The target is a glycosyl transferase family 28 C-terminal domain-containing protein from Cellvibrionales, and the binder is an 84-residue helical minibinder.

Target sequence: MIFVSVGTQLPFERLIRSMDFWSEENPDKEVFAQVGKTDYTPCFMAFSEKLSPAEYTEKVNNADLIVSHVGMGTIITGLEHFKKMILMPRLAEMGEHRNDHQLGTAEKFSHIDSIVIVNSEYELKEAIDEHLSETRNNSVSTNVRTSPELINKLRDFIKTG

Starting binder sequence: DDDRLEKLEKLFAEVIEKVDDDDVPVFIKIMIIFYSAVKKGKISKKKKKKVDKKMEKLIKKYGKKDKEYKELFEKIKAILEELN

Backbone model:
Amino acid sequence: MIFVSVGTQLPFERLIRSMDFWSEENPDKEVFAQVGKTDYTPCFMAFSEKLSPAEYTEKVNNADLIVSHVGMGTIITGLEHFKKMILMPRLAEMGEHRNDHQLGTAEKFSHIDSIVIVNSEYELKEAIDEHLSETRNNSVSTNVRTSPELINKLRDFIKTG
Amino acid sequence: DDDRLEKLEKLFAEVIEKVDDDDVPVFIKIMIIFYSAVKKGKISKKKKKKVDKKMEKLIKKYGKKDKEYKELFEKIKAILEELN
């Protein structure tokens, strides 16, 4: 299942439309989207306006891939659950945010192998297709600039304290 | 819990943009531990001690650069102190 999330405060129609179009082309793939308050109604994927904290955690847990804006809660939760994430920053020039804060945040996370930053529908489709190809090949390797040893240390730090 | 998590998320977003790239891995470790602790409503003494040490190093480093950065880090730390 692919879990799509846009947060609770601002619409992100560019991301939601892109995923709806992708779902139309990939009817065999299960997609669920938390779409927020928006005038756009998805036609080809399951959706809900908002999720309770428990429902959100359940969707993250069941996701094979997370597609989202650059929201800190989503990033932290995805990293905690060792999930692959494809993140699209909101852009001030498109009216998606007051400023380009998410671009700055995206840069800080761009070096993490489980995180892919995309800026367009084309990049989103390519990143999803690459993820699906990797899953078919049983690839679980991460290509962070830091070693796999760092990822294991993060997991151990979380578990043992 | 939800109010604390939302506050923590906003503070993390403000801080992550201000930390040097070399400090990002350490701050990610801190964010995961703090976020998990707030979700559970508790943190072990061992984990708290470890993360407090890492936070104090960052507060000292970034407090030299800007008083506002120090205040952001201390607000984050205060949220964790409220759990126990």

The site is mostly helical. On the target, M72, G73, I76, L79 and F109 form a nonpolar patch, bordered by the polar side chains of E80, T105 and K108. The binder covers this patch with F12 and I16 from helix 1 and I28, M31, I32 and Y35 from helix 2. Binder D21 forms a salt bridge with target K108, and binder K39 forms one with target E80.

All structures and binding outcomes described here are computed, not measured. Each mutant alters the binder and is compared with the current lead, initially the starting design.

If the binder takes on E9D+V24T, its engagement with the target is predicted to weaken. E9 lies against target M72 and G73, whereas the shorter aspartate trades that packing for a hydrogen bond to the G73 backbone. Position 24 only grazes target K108 as either residue. Binder F12 and I16 also lose some nonpolar contact, which may explain the decline, though neither mutation is tested alone.

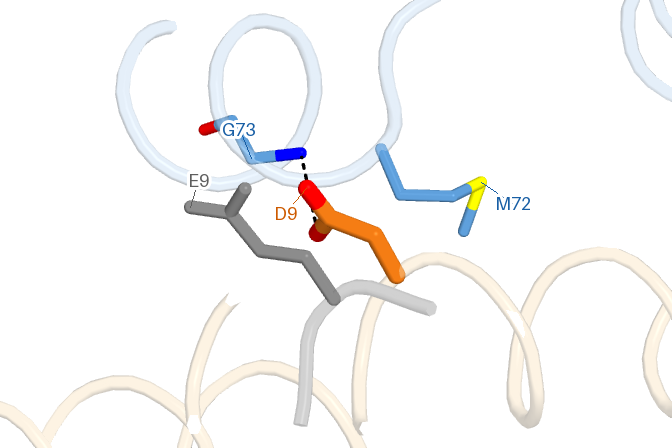
E9D beside target M72 and G73, with the old side chain in gray, the new one in orange and target residues in blue. Throughout, dashed lines are the polar contacts of just the one model drawn; the description keeps to bonds found in a majority of the models.

As for S36N, the mutant is expected to bind about as well as the current lead. On helix 2, serine scarcely reaches target E80, while asparagine hydrogen-bonds to it. Such a bond may gain little because both partners give up bonds to water.

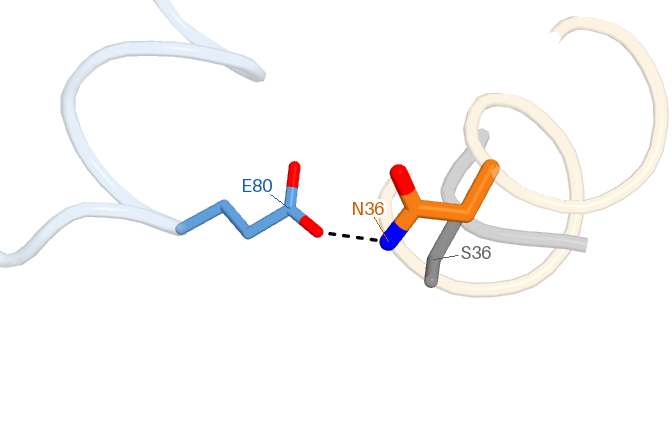
S36N with target E80.

Compared with the current lead, K50N shows essentially no change in predicted affinity. This helix 3 lysine has no stable contact with the target, and asparagine merely brushes target T160, so little is at stake.

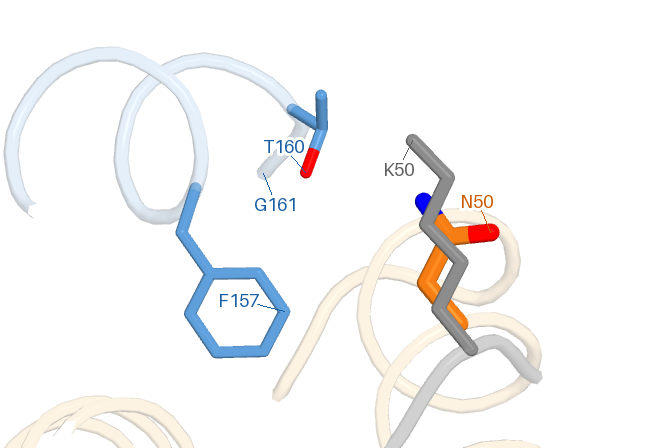
K50N with target F157, T160 and G161.

With E6S+F12W, binding is likely to be impaired. Position 6 loses only a marginal contact with target Q9. F12 rests on both target M72 and I76, but tryptophan keeps only M72. The larger ring may fit poorly, although the paired mutation leaves the cause uncertain.

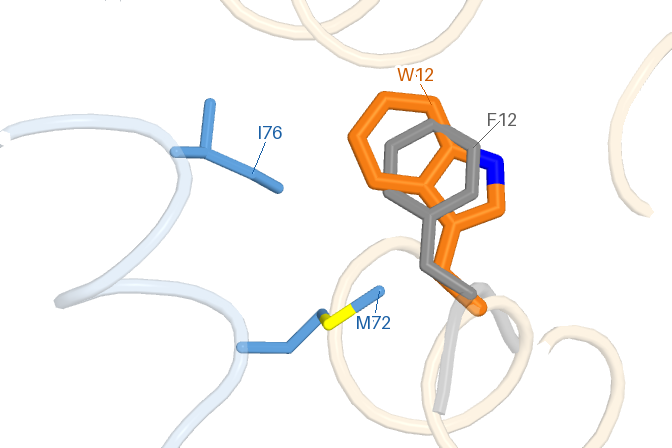
F12W with target M72 and I76.

The P25D mutant is predicted to bind more tightly and becomes the current lead. Proline, early in helix 2, makes no lasting target contact, whereas aspartate hydrogen-bonds to target H111. A carboxylate is a good partner for histidine, and the new bond plausibly outweighs the lost contact between binder I28 and target I112.

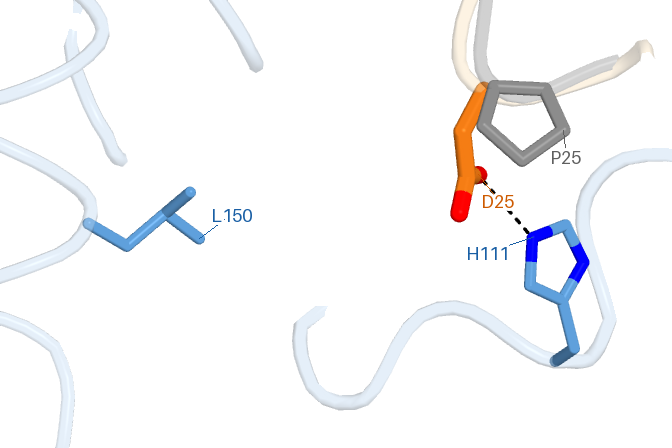
P25D with target H111 and L150.

Relative to this lead, V19I+D21Q gains predicted affinity, and both mutations are carried forward. Loop residue 19 keeps its backbone hydrogen bond to target K108. At position 21, the salt bridge to K108 gives way to a glutamine that lies along that lysine and hydrogen-bonds to its backbone and to target H111. This closer fit may be worth more than the charge pair, but the isoleucine could also contribute.

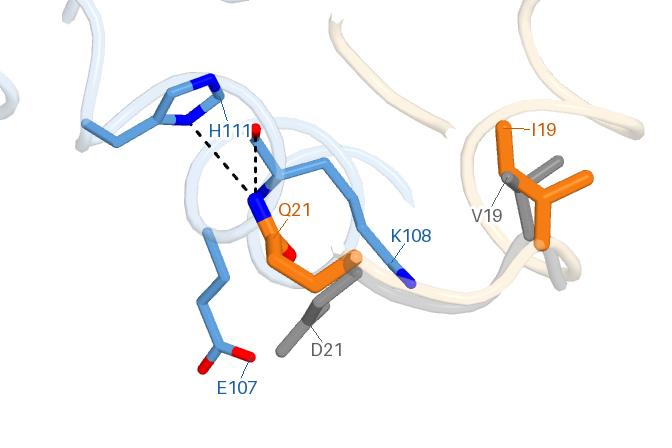
V19I+D21Q with target E107, K108 and H111.

If the binder acquires I32Y, its predicted engagement falls sharply. In the current lead, this helix 2 isoleucine touches target E80 and L154. Tyrosine keeps E80 but meets target I158 instead of L154, while binder E9 and K54 lose contact with target M72 and F157, respectively. The long, rigid ring may be too bulky to let the binder settle as before.

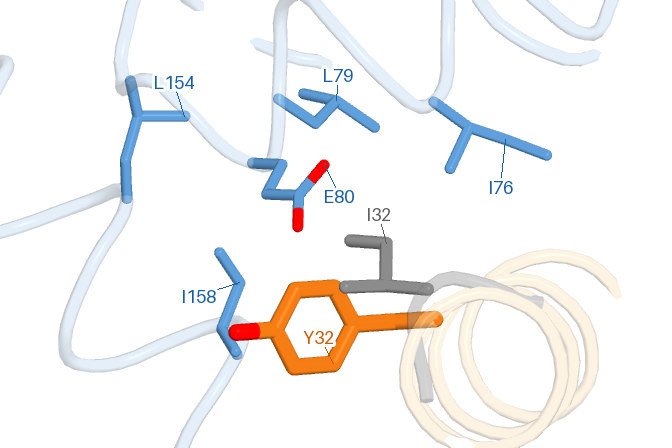
I32Y with target I76, L79, E80, L154 and I158.

Turning to F12H, the mutant is expected to bind more loosely. Histidine still reaches target M72 and I76, but it sets a polar ring against nonpolar side chains. Binder M31 also loses its contacts with target M72 and F109. Keeping the same neighbors seems insufficient when the chemistry is mismatched.

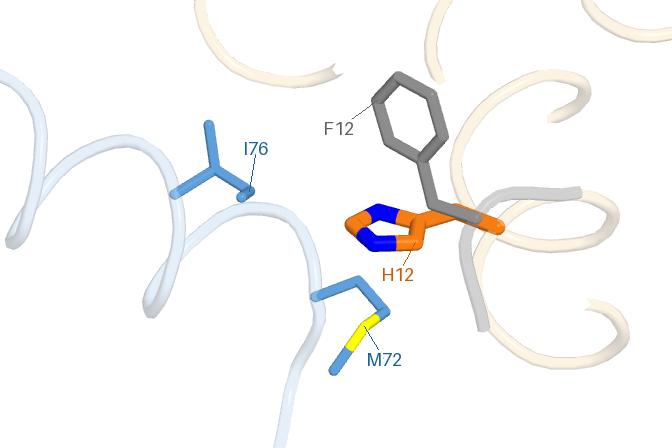
F12H with target M72 and I76.

Against the current lead, F12H+I33V+K53R shows a loss of predicted affinity. Here histidine leaves target I76 and hardly meets M72. The smaller valine at 33 gives up most of its contact with target F157, and position 53 stays clear of the target. Since F12H is unfavorable alone, it probably accounts for at least part of the loss.

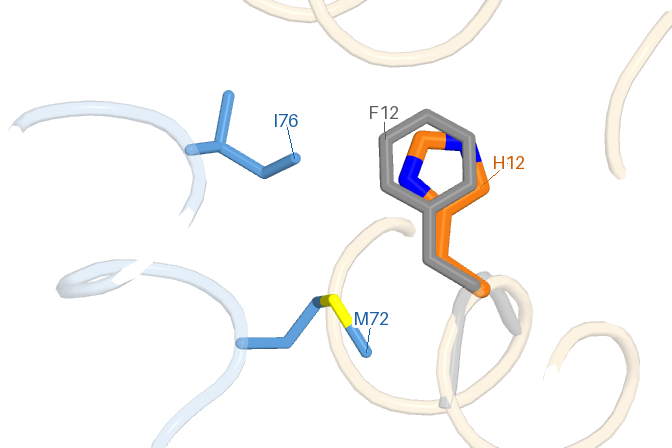
F12H, from the triple mutant, with target M72 and I76.

With I16D, binding is likely to be severely impaired. The helix 1 isoleucine nestles against target K108 and F109, while the mutant cannot be placed reliably on the target at all. Burying a charge beside phenylalanine would be costly, and the nearby lysine apparently does not compensate.

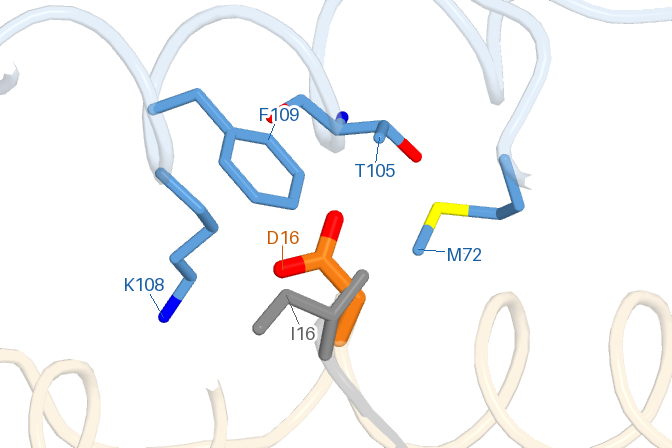
I16D, overlaid on the current lead's pose, with target M72, T105, K108 and F109.

The I30L+Y35I+S36R mutant is predicted to bind far more loosely. Position 30 loses a faint contact with target F157. Y35 spans target G73 and I76, but isoleucine reaches only I76. Arginine at 36 gains a salt bridge with target E80, yet packing by binder E9, F12 and M31 diminishes. The new charge pair does not rescue the combination, and no single mutation can be blamed.

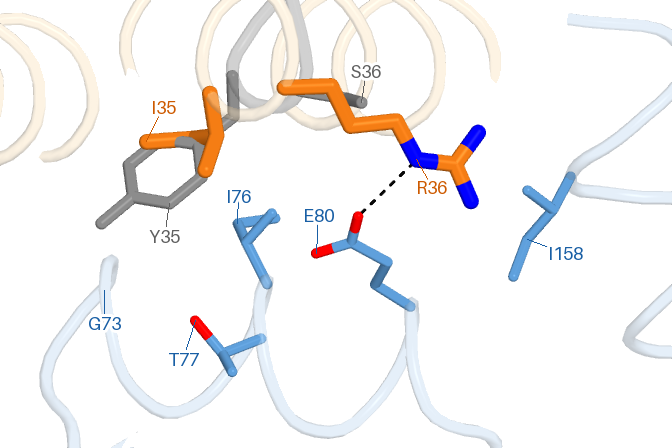
Y35I and S36R with target G73, I76, T77, E80 and I158.

In comparison with the current lead, E9L leaves predicted affinity about the same, and the lead keeps its glutamate. Leucine covers target M72 and G73, as E9 does in the starting design, though binder Y35 loses touch with G73. The position may need enough nonpolar reach more than it needs a charge.

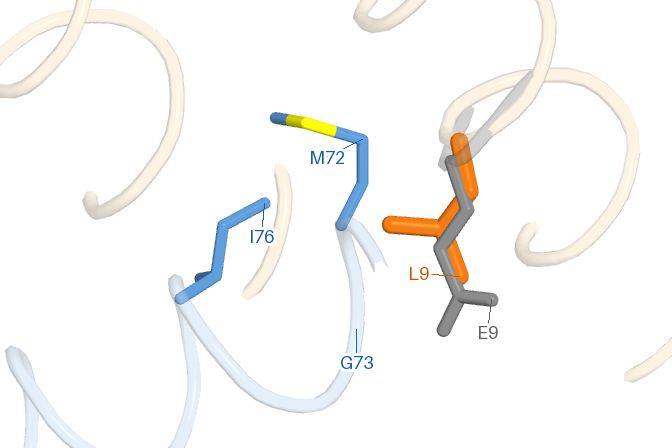
E9L with target M72, G73 and I76.

If the binder takes on F12W+A13G, its engagement is expected to drop steeply. Tryptophan contacts both target M72 and I76 this time, but glycine removes the methyl group with which A13 meets M72, and binder M31 loses target F109. Glycine also tends to destabilize helices. Either ring bulk or a looser helix 1 could be responsible.

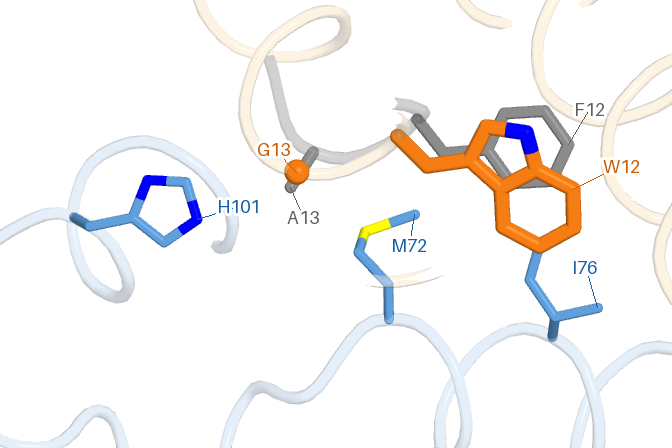
F12W+A13G with target M72, I76 and H101.

As for E17L, the mutant is predicted to bind more tightly and becomes the current lead. Glutamate on helix 1 touches target H101, while leucine covers both H101 and G104. Glycine leaves a helix surface open, and a nonpolar side chain probably suits that spot. The gain comes despite a few losses elsewhere, including the hydrogen bond from binder Q21 to target H111.

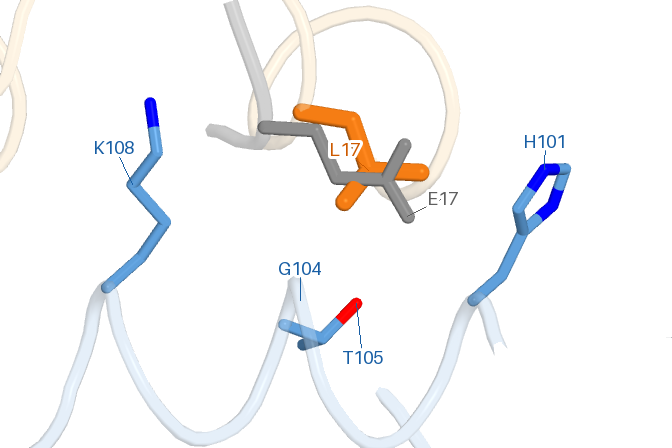
E17L with target H101, G104, T105 and K108.

Measured against the current lead by prediction, K47R makes no real difference and is not retained. The helix 3 lysine leans on target K159 and hydrogen-bonds to its backbone, while arginine bonds to the backbone of target I158. One basic residue seems to serve as well as the other.

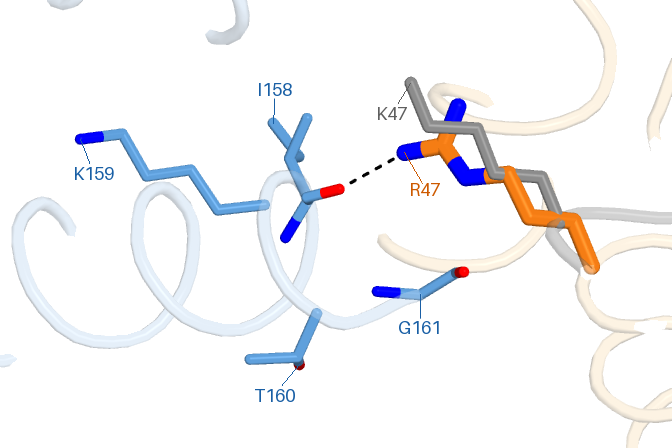
K47R with target I158, K159, T160 and G161.

With D1S+D2E+F12M, engagement is likely to be enhanced, and this mutant becomes the current lead. Position 1 stays free of the target, and position 2 keeps its contact with target P53. By now F12 touches only target I76, whereas methionine reaches M72 as well. Binder I16 gains target M72 and T105, and I28 gains L79, although M31 loses M72 and F109. A flexible nonpolar chain may let the helices seat better, but its effect is not separated from the N-terminal mutations.

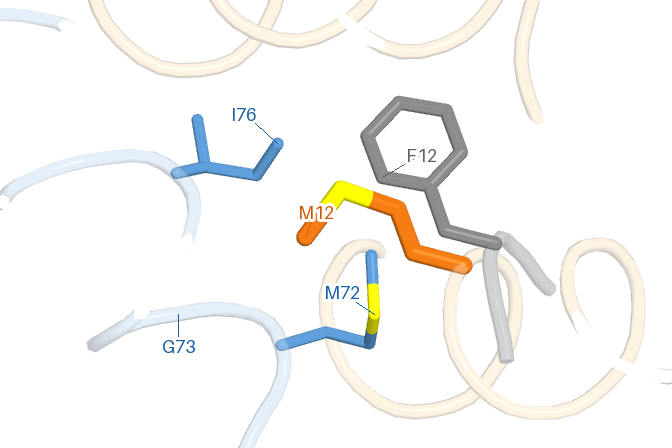
F12M with target M72, G73 and I76.

The I16F+Q21R+Y35L mutant is predicted to bind much more weakly, so the lead stands. Phenylalanine at 16 gains target I76 and a backbone hydrogen bond to K108, but loses packing against T105 and K108. Arginine at 21 abandons glutamine's hold on target K108 and only skims nearby residues. Leucine at 35 no longer covers target G73, and the salt bridge from binder K39 to target E80 disappears. Any of the three mutations could contribute.

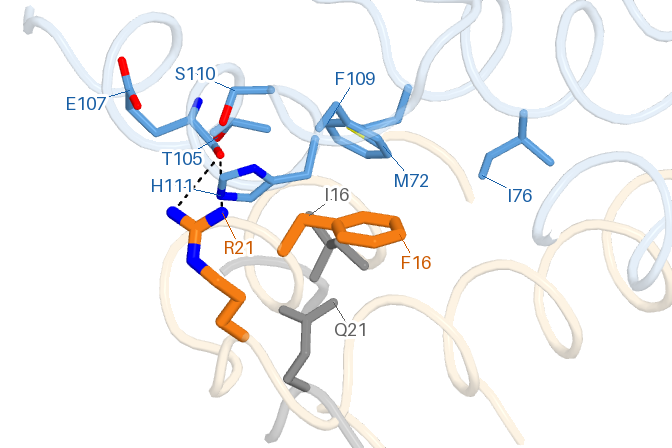
I16F and Q21R with target M72, I76, T105, E107, F109, S110 and H111.

The best design overall carries D1S+D2E+F12M+E17L+V19I+D21Q+P25D. It is predicted to bind far better than the starting design, and its interface is modelled with confidence.

Final binder sequence: SEDRLEKLEKLMAEVILKIDQDDVDVFIKIMIIFYSAVKKGKISKKKKKKVDKKMEKLIKKYGKKDKEYKELFEKIKAILEELN

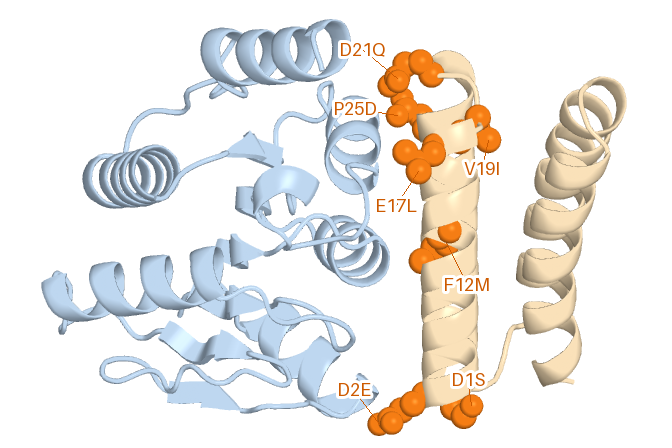
The final complex, with the target in pale blue, the binder in pale orange and side chains that differ from the start as orange spheres.

For this target, the predictions favor a core of medium-sized nonpolar side chains. Binder M12, I16, I28, M31 and I32 together cover target M72, I76, L79 and F109. Binder L17 extends the cover to target H101 and G104, and Y35 lies over target G73 and I76. At the rim, the favored design reaches target K108 through Q21 and the backbone of residue 19, and pairs binder D25 with target H111 and binder K39 with target E80. Position 9 accepts glutamate or leucine, and the single substitutions tried at 36, 47 and 50 matter little.

The predictions argue against a negative charge at 16, histidine at 12 and tyrosine at 32. Tryptophan at 12, glycine at 13, phenylalanine at 16, arginine at 21 and smaller residues at 35 also merit caution, though they appear only in combinations. An added hydrogen bond or salt bridge is not expected to make up for disturbed packing in the core.